# Mutating a minibinder against tail completion protein gp17

The target is tail completion protein gp17 from Hyphomicrobiales.

Target sequence: MRALSDALYARMAEDSALTALLGEWQGNPSIITFRPVPDDAERPIILASTTVSDVDRDITNARGRQVVRDIAIYGRADSQFDAVEIAAERVRALFHRRPLTVAGFRVIVVTATGPILAPTDPDETGRIITLTIRMDEQP

Starting binder sequence: SLSDEELRERMKELYREYVRAEYENRGASPEEIMDEDEFLEFLEAAYRYIGGSEAFFEFMRRVIEKI

Computed backbone of the complex, before any changes:
Amino acid sequence: MRALSDALYARMAEDSALTALLGEWQGNPSIITFRPVPDDAERPIILASTTVSDVDRDITNARGRQVVRDIAIYGRADSQFDAVEIAAERVRALFHRRPLTVAGFRVIVVTATGPILAPTDPDETGRIITLTIRMDEQP
Amino acid sequence: SLSDEELRERMKELYREYVRAEYENRGASPEEIMDEDEFLEFLEAAYRYIGGSEAFFEFMRRVIEKI
């Protein structure tokens, strides 16, 4: 869902404490909400394009949605372990029970769980934050 | 090794450096800058993952320099 991806990007990209931990891609923080992932994005990198689930949660007068999104942070295992760990904690703090503006929706609540260990190649380190977002479609 | 009080006071000094960097380098307004409590929570997370006071302050200074 494009509106949600834009909101995730904006929240993360505007936080200087987070972006100072990340690499860059084309003059911007290495925060990727689309596929394919650019080969030349510098680590540490955030991948925030994965929807785990997207289900209807209709109520009497509103078309509700519950969306679960993964935010994955990767870096080089030999030099970026701390940056990835700390970036993951910051991502959790940026979203957990905080307001989020998503165009076309009224966001009810955002919760964040993790960080948990991400599957990686041996030369990488990774963490995942999972967001659960409950929101109503606006007419 | 620093006492808990000395460590916390040094963390508050880092907060002042963070605020200065936001203002001077990014031109941030007060609403755009983490308050002290939020920033100290961020520092506690970083301290948890980085052993030793010297390494912690070196790492966080580098983070602030990139702002």

All structures and binding outcomes here are computed predictions, not measurements.

## A45V

Is the binder worse after A45V than it is at the start? No, it is predicted to bind far better. Alanine 45, in the binder's second helix, has no steady contact with the target, whereas valine rests against target E89. Its two extra methyl groups probably fill a gap beside the glutamate's hydrocarbon stem. This mutant becomes the parent sequence, meaning the best design so far, on which further mutations are made.

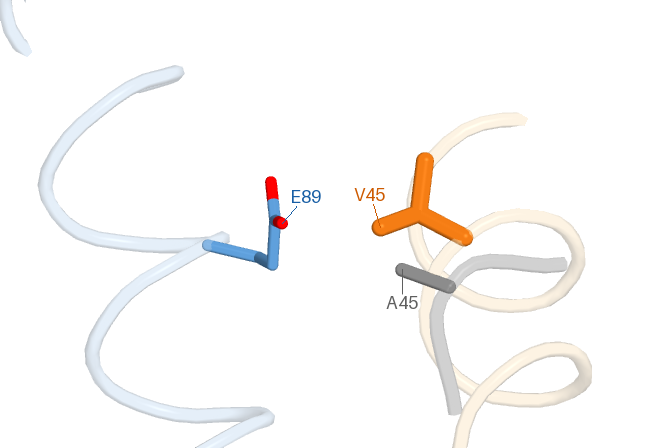
A45V beside target E89, with the old side chain gray, the new one orange and the target's residues blue. Here and below, any dashes link polar atoms that lie close in one sampled model; some don't hold up in repeat predictions, and the text doesn't count them.

## I50M/F59M/I67P

Is the I50M/F59M/I67P mutant worse at binding than the parent sequence? Yes, it is predicted to be far worse, and it cannot be placed reliably on the target. In the parent, I50 and F59 share target D82 and I86, F59 also reaches target L21 and A83, and I67 meets target S16. Flexible methionines may fit this patch poorly, though the proline could also contribute.

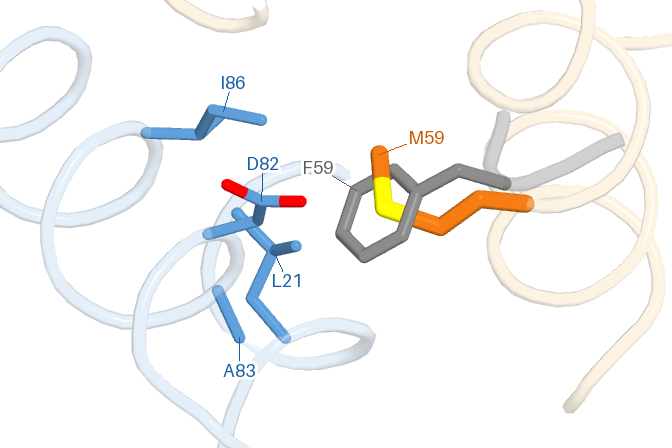
F59M laid onto the parent's pose, with target L21, D82, A83 and I86.

## Y18L/E22I

Does Y18L/E22I give better affinity than the parent sequence has? No, predicted affinity is far poorer, with no dependable binding arrangement. In the parent's first helix, E22 hydrogen-bonds to target S16 and Y18 grazes the same serine. Neither new side chain can form a hydrogen bond, which may matter beside a hydroxyl group.

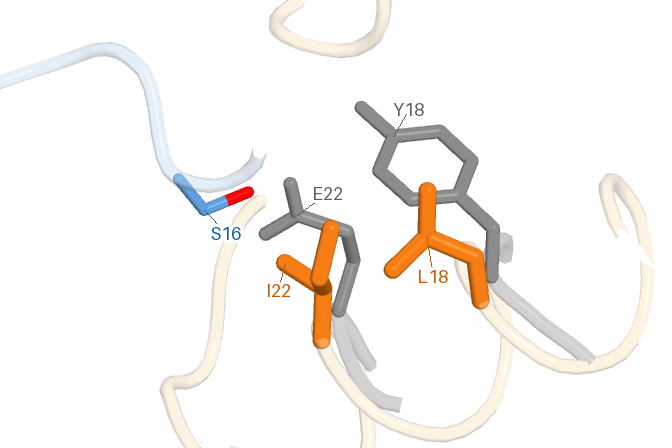
Y18L and E22I laid onto the parent's pose, near target S16.

## F42Y/I50H/F59V

Would F42Y/I50H/F59V make the binder better? Probably not; it looks far worse in the prediction, and its position on the target is uncertain. All three original side chains press against target I86. Adding a hydroxyl, introducing a polar ring and shrinking a phenylalanine plausibly spoil this hydrophobic cluster, but their effects cannot be separated.

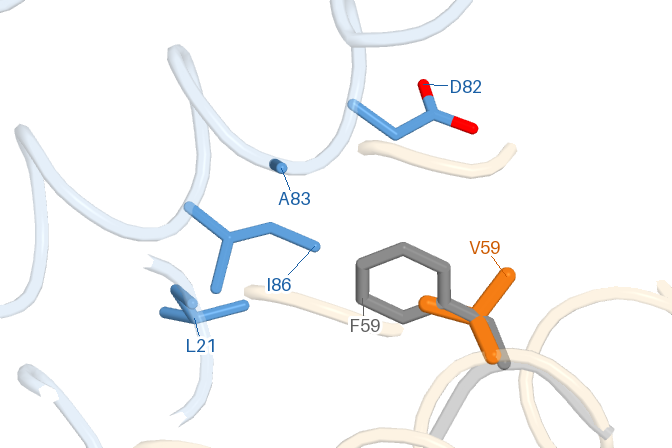
F59V laid onto the parent's pose, with target L21, D82, A83 and I86.

## I67L

Is the binder worse after I67L than the parent sequence is? Yes, it is predicted to bind worse. Leucine at the binder's C-terminus still touches target S16, as isoleucine does, but binder V63 loses its contact with target L21. The two side chains are isomers, so a change in branching seems enough to disturb nearby packing.

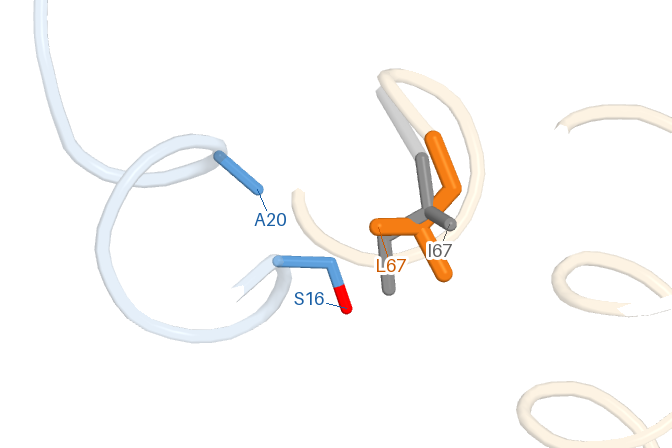
I67L with target S16 and A20.

## E22M/Y49R

Is the E22M/Y49R mutant worse at binding than the parent sequence? Yes, it is computed to be far worse. M22 touches target S16 without the former hydrogen bond, and binder R26 loses contact with that serine. Y49 lies against target E85 and E89 and hydrogen-bonds to the latter; R49 instead meets target I86 and forms a salt bridge with E89. The new charge pair apparently cannot repay what is lost.

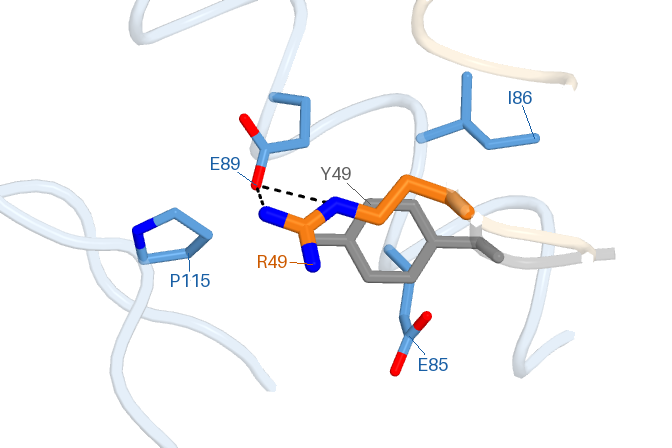
Y49R with target E85, I86, E89 and P115.

## K66R/I67V

Does K66R/I67V give better affinity than the parent sequence has? Yes, predicted affinity is better. Like lysine, R66 rests on target A20 and hydrogen-bonds to the backbone of target A20 and L22. The shorter V67 only brushes target S16 and A20, while binder Y18 gains a hydrogen bond to S16. That bond may help, though neither mutation can be credited alone. Both enter the parent sequence.

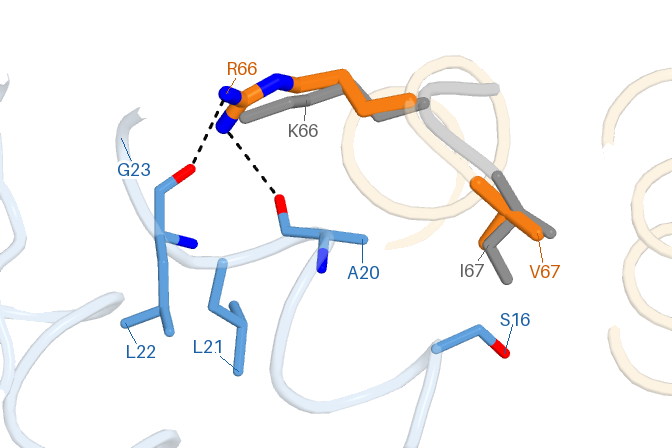
K66R and I67V with target S16, A20, L21, L22 and G23.

## E22N/E32Q/V67I

Would E22N/E32Q/V67I make the binder better? Probably, yes; the prediction improves. N22 keeps the hydrogen bond to target S16, the restored I67 settles against that serine again, and binder Y18 gives up its bond there. Loop position 32 has no lasting target contact before or after. Restored packing may help, as may shedding two negative charges against a fairly acidic site. All three mutations are carried forward.

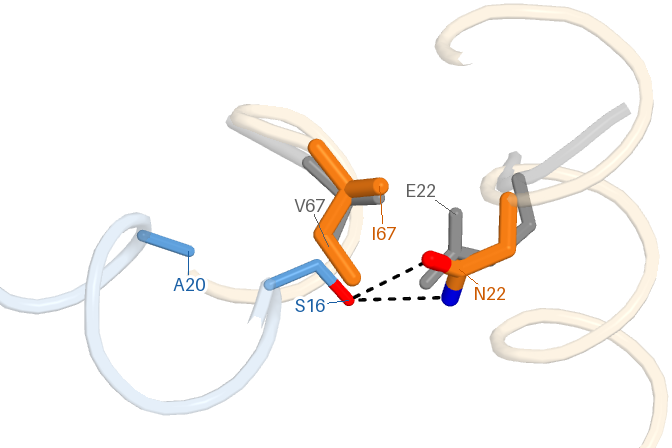
V67I and E22N with target S16 and A20.

## R61E

Is the binder worse after R61E than the parent sequence is? No, it is predicted to bind about the same. Neither residue at this third-helix position steadily touches the target, which probably explains why even a charge reversal is tolerated. The parent keeps R61.

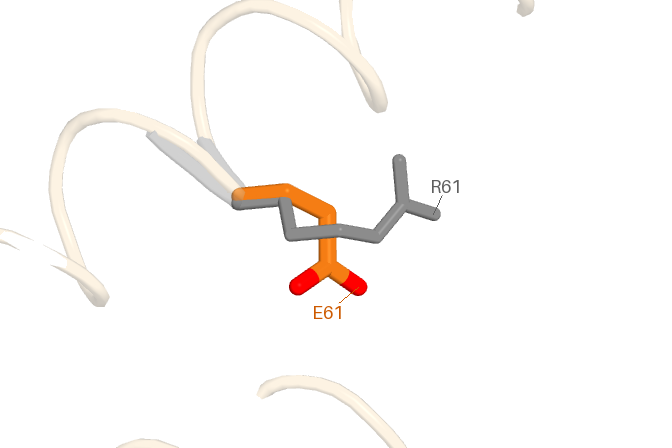
R61E, with no target residue close enough to be drawn.

## E38W

Is the E38W mutant worse at binding than the parent sequence? Yes, it is predicted to be far worse, and no reliable complex emerges. E38, in the binder's second helix, forms salt bridges with target R90 and R98. Tryptophan is neutral and bulky, so it probably costs both charge pairs and may crowd the site too.

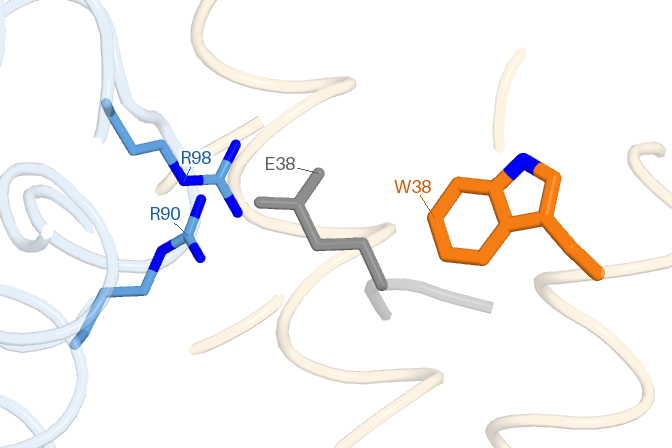
E38W laid onto the parent's pose, with target R90 and R98.

## Y18K/E38R/I67E

Does Y18K/E38R/I67E give better affinity than the parent sequence has? No, expected affinity is far poorer, and the binder finds no convincing placement. R38 would put a positive charge where glutamate pairs with target R90 and R98, so repulsion is plausible. The other mutations add charges where Y18 skims target S16 and A17 and where I67 meets S16, and may share the blame.

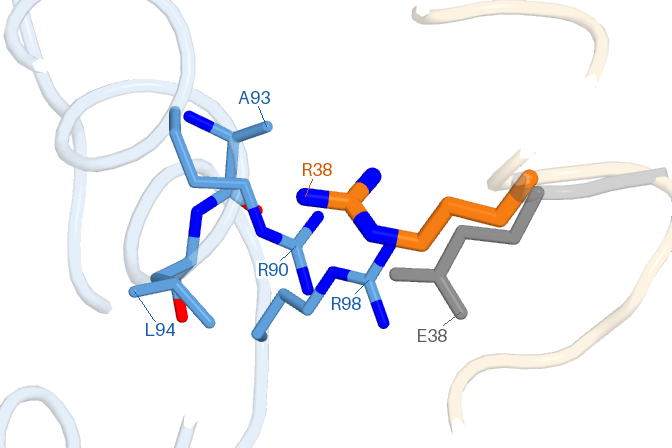
E38R laid onto the parent's pose, with target R90, A93, L94 and R98.

## R66E/I67V

Would R66E/I67V make the binder better? Probably not; modelled binding looks worse. E66 still touches target A20 but loses the hydrogen bonds to the backbone of target A20 and L22. V67 loosens the contact with target S16, while binder Y18 bonds to S16 and meets target A17. Valine has already appeared in an improved mutant, so suspicion falls on glutamate, which cannot donate hydrogen bonds to backbone carbonyls.

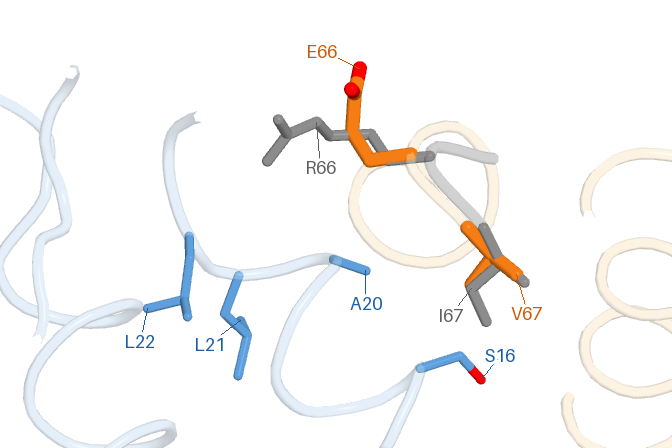
R66E and I67V with target S16, A20, L21 and L22.

## E38D/Y49V/F59M

Is the binder worse after E38D/Y49V/F59M than the parent sequence is? Yes, it is predicted to bind far worse, with no trustworthy bound structure. Aspartate keeps the charge but may fall short of target R90 and R98. Valine offers less surface than Y49 lays across target E85, I86 and E89, and methionine lacks the ring that covers target L21 and A83. Any of these could be responsible.

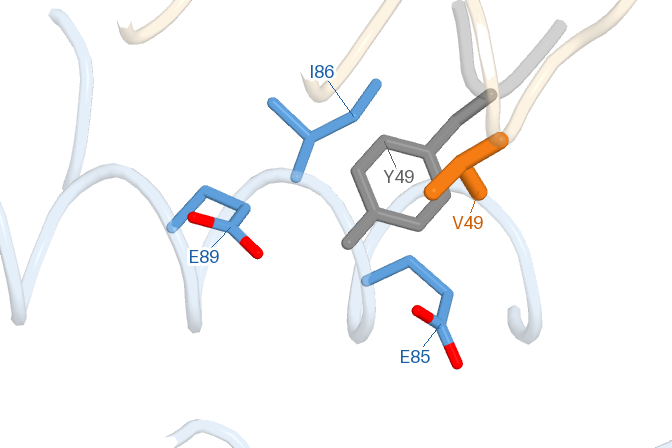
Y49V with target E85, I86 and E89.

## F42L

Is the F42L mutant worse at binding than the parent sequence? Yes, it is computed to be worse. From the binder's second helix, phenylalanine spans target A17, I86 and R90, while leucine reaches only R90. Being hydrophobic is apparently not enough here; the position seems to need the ring's reach to bridge two target helices.

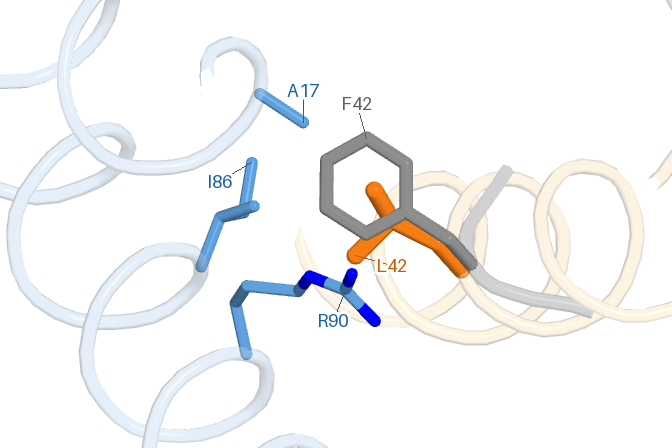
F42L with target A17, I86 and R90.

## Y18V

Does Y18V give better affinity than the parent sequence has? No, predicted affinity is far poorer, and the binding arrangement becomes uncertain. Y18 makes only glancing contact with target S16 and A17, so the contacts do not explain so large a loss. The ring may support the binder's own fold, or valine may suit the first helix poorly.

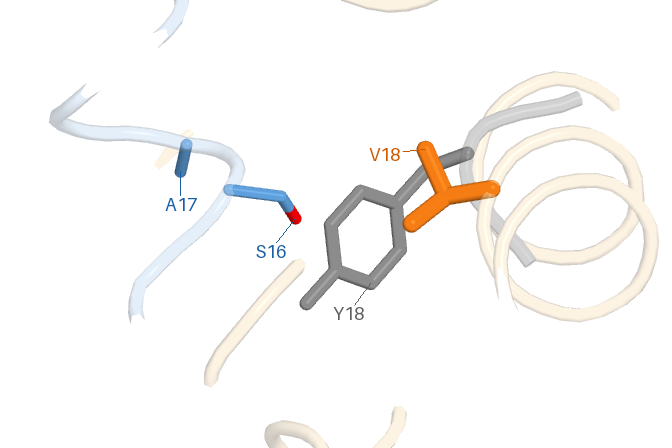
Y18V laid onto the parent's pose, with target S16 and A17.

## R26I/I67M

Would R26I/I67M make the binder better? Probably not; the prediction is far worse. I26 loses arginine's contact with target S16, while M67 keeps its own and adds target A17. Elsewhere, binder F42 gains target L21, but N22 loses its hydrogen bond to target S16 and M34 leaves target R90. Binder E38 loses its salt bridge to target R98 and approaches the like-charged target D15. Such scattered changes suggest that the whole binder shifts.

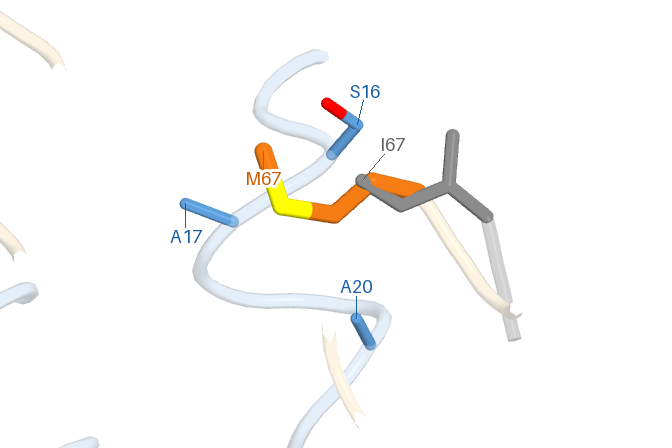
I67M with target S16, A17 and A20.

## D35P/Y49I

Is the binder worse after D35P/Y49I than the parent sequence is? No, it is predicted to bind better. I49 gives up tyrosine's packing and hydrogen bond with target E89, keeps target E85 and I86, and adds target D82, so that bond appears dispensable. Position 35 makes no steady target contact either way, though proline may stiffen its loop. Either mutation could supply the gain, and both join the parent sequence.

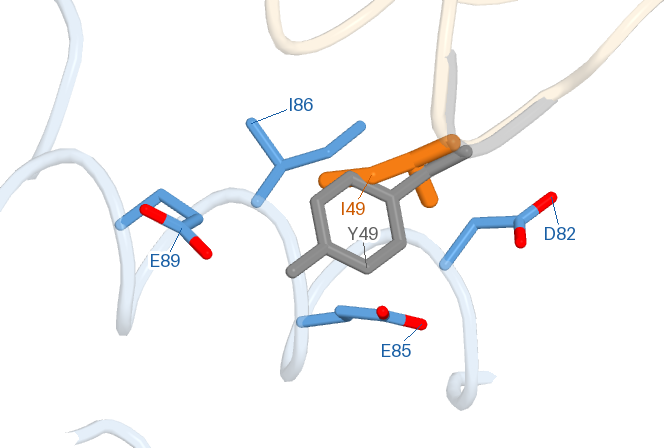
Y49I with target D82, E85, I86 and E89.

## R48Q

Is the R48Q mutant worse at binding than the parent sequence? No, it is predicted to be about equivalent. Although position 48 lies in the binder's second helix among interface residues, neither side chain holds a contact with the target, so its charge probably matters little. The parent keeps R48.

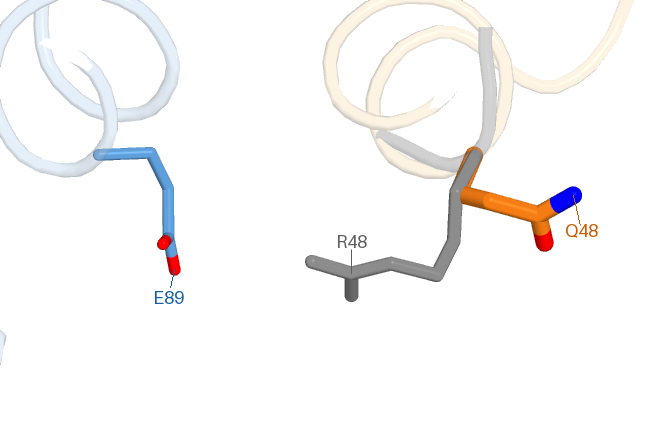
R48Q with target E89.

## What this target wants from a binder

The best design overall carries E22N/E32Q/D35P/A45V/Y49I/K66R and is predicted to bind far better than the starting binder, with a confidently modelled interface.

Final sequence: SLSDEELRERMKELYREYVRANYENRGASPEQIMPEDEFLEFLEVAYRIIGGSEAFFEFMRRVIERI

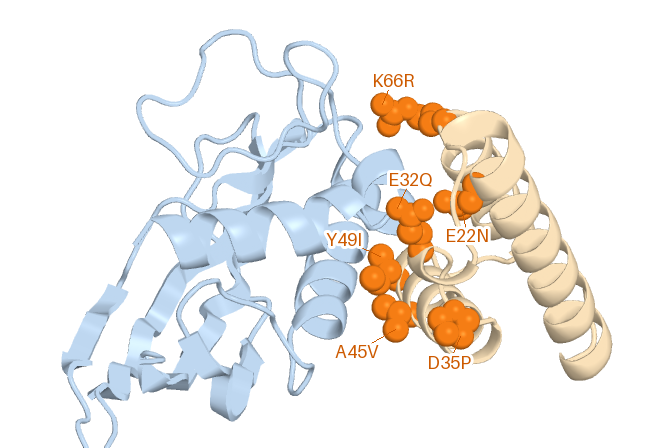
The final complex, with the target pale blue, the binder pale orange and the side chains that differ from the start as orange spheres.

The predictions favor a closely fitted hydrophobic face over target I86 and its neighbours A17, L21 and A83. On the binder, that means phenylalanines at 42 and 59, supported by A46, I49, I50 and V63. Valine at 45, against target E89, is the one gain traced to a single mutation.

Around this face, they favor glutamate at binder position 38 for target R90 and R98, and a hydrogen-bond donor such as arginine at 66 for the backbone of target A20 and L22. Near target S16, they favor a polar partner such as asparagine at 22, together with binder Y18, R26 and I67.

The single mutations to avoid, by these predictions, are Y18V, E38W, F42L and I67L. Replacing F59 or I50, or making position 22 hydrophobic, also fares badly, though each is tested only alongside other mutations. Binder positions 48 and 61, which lack steady target contacts, tolerate the charge changes tried.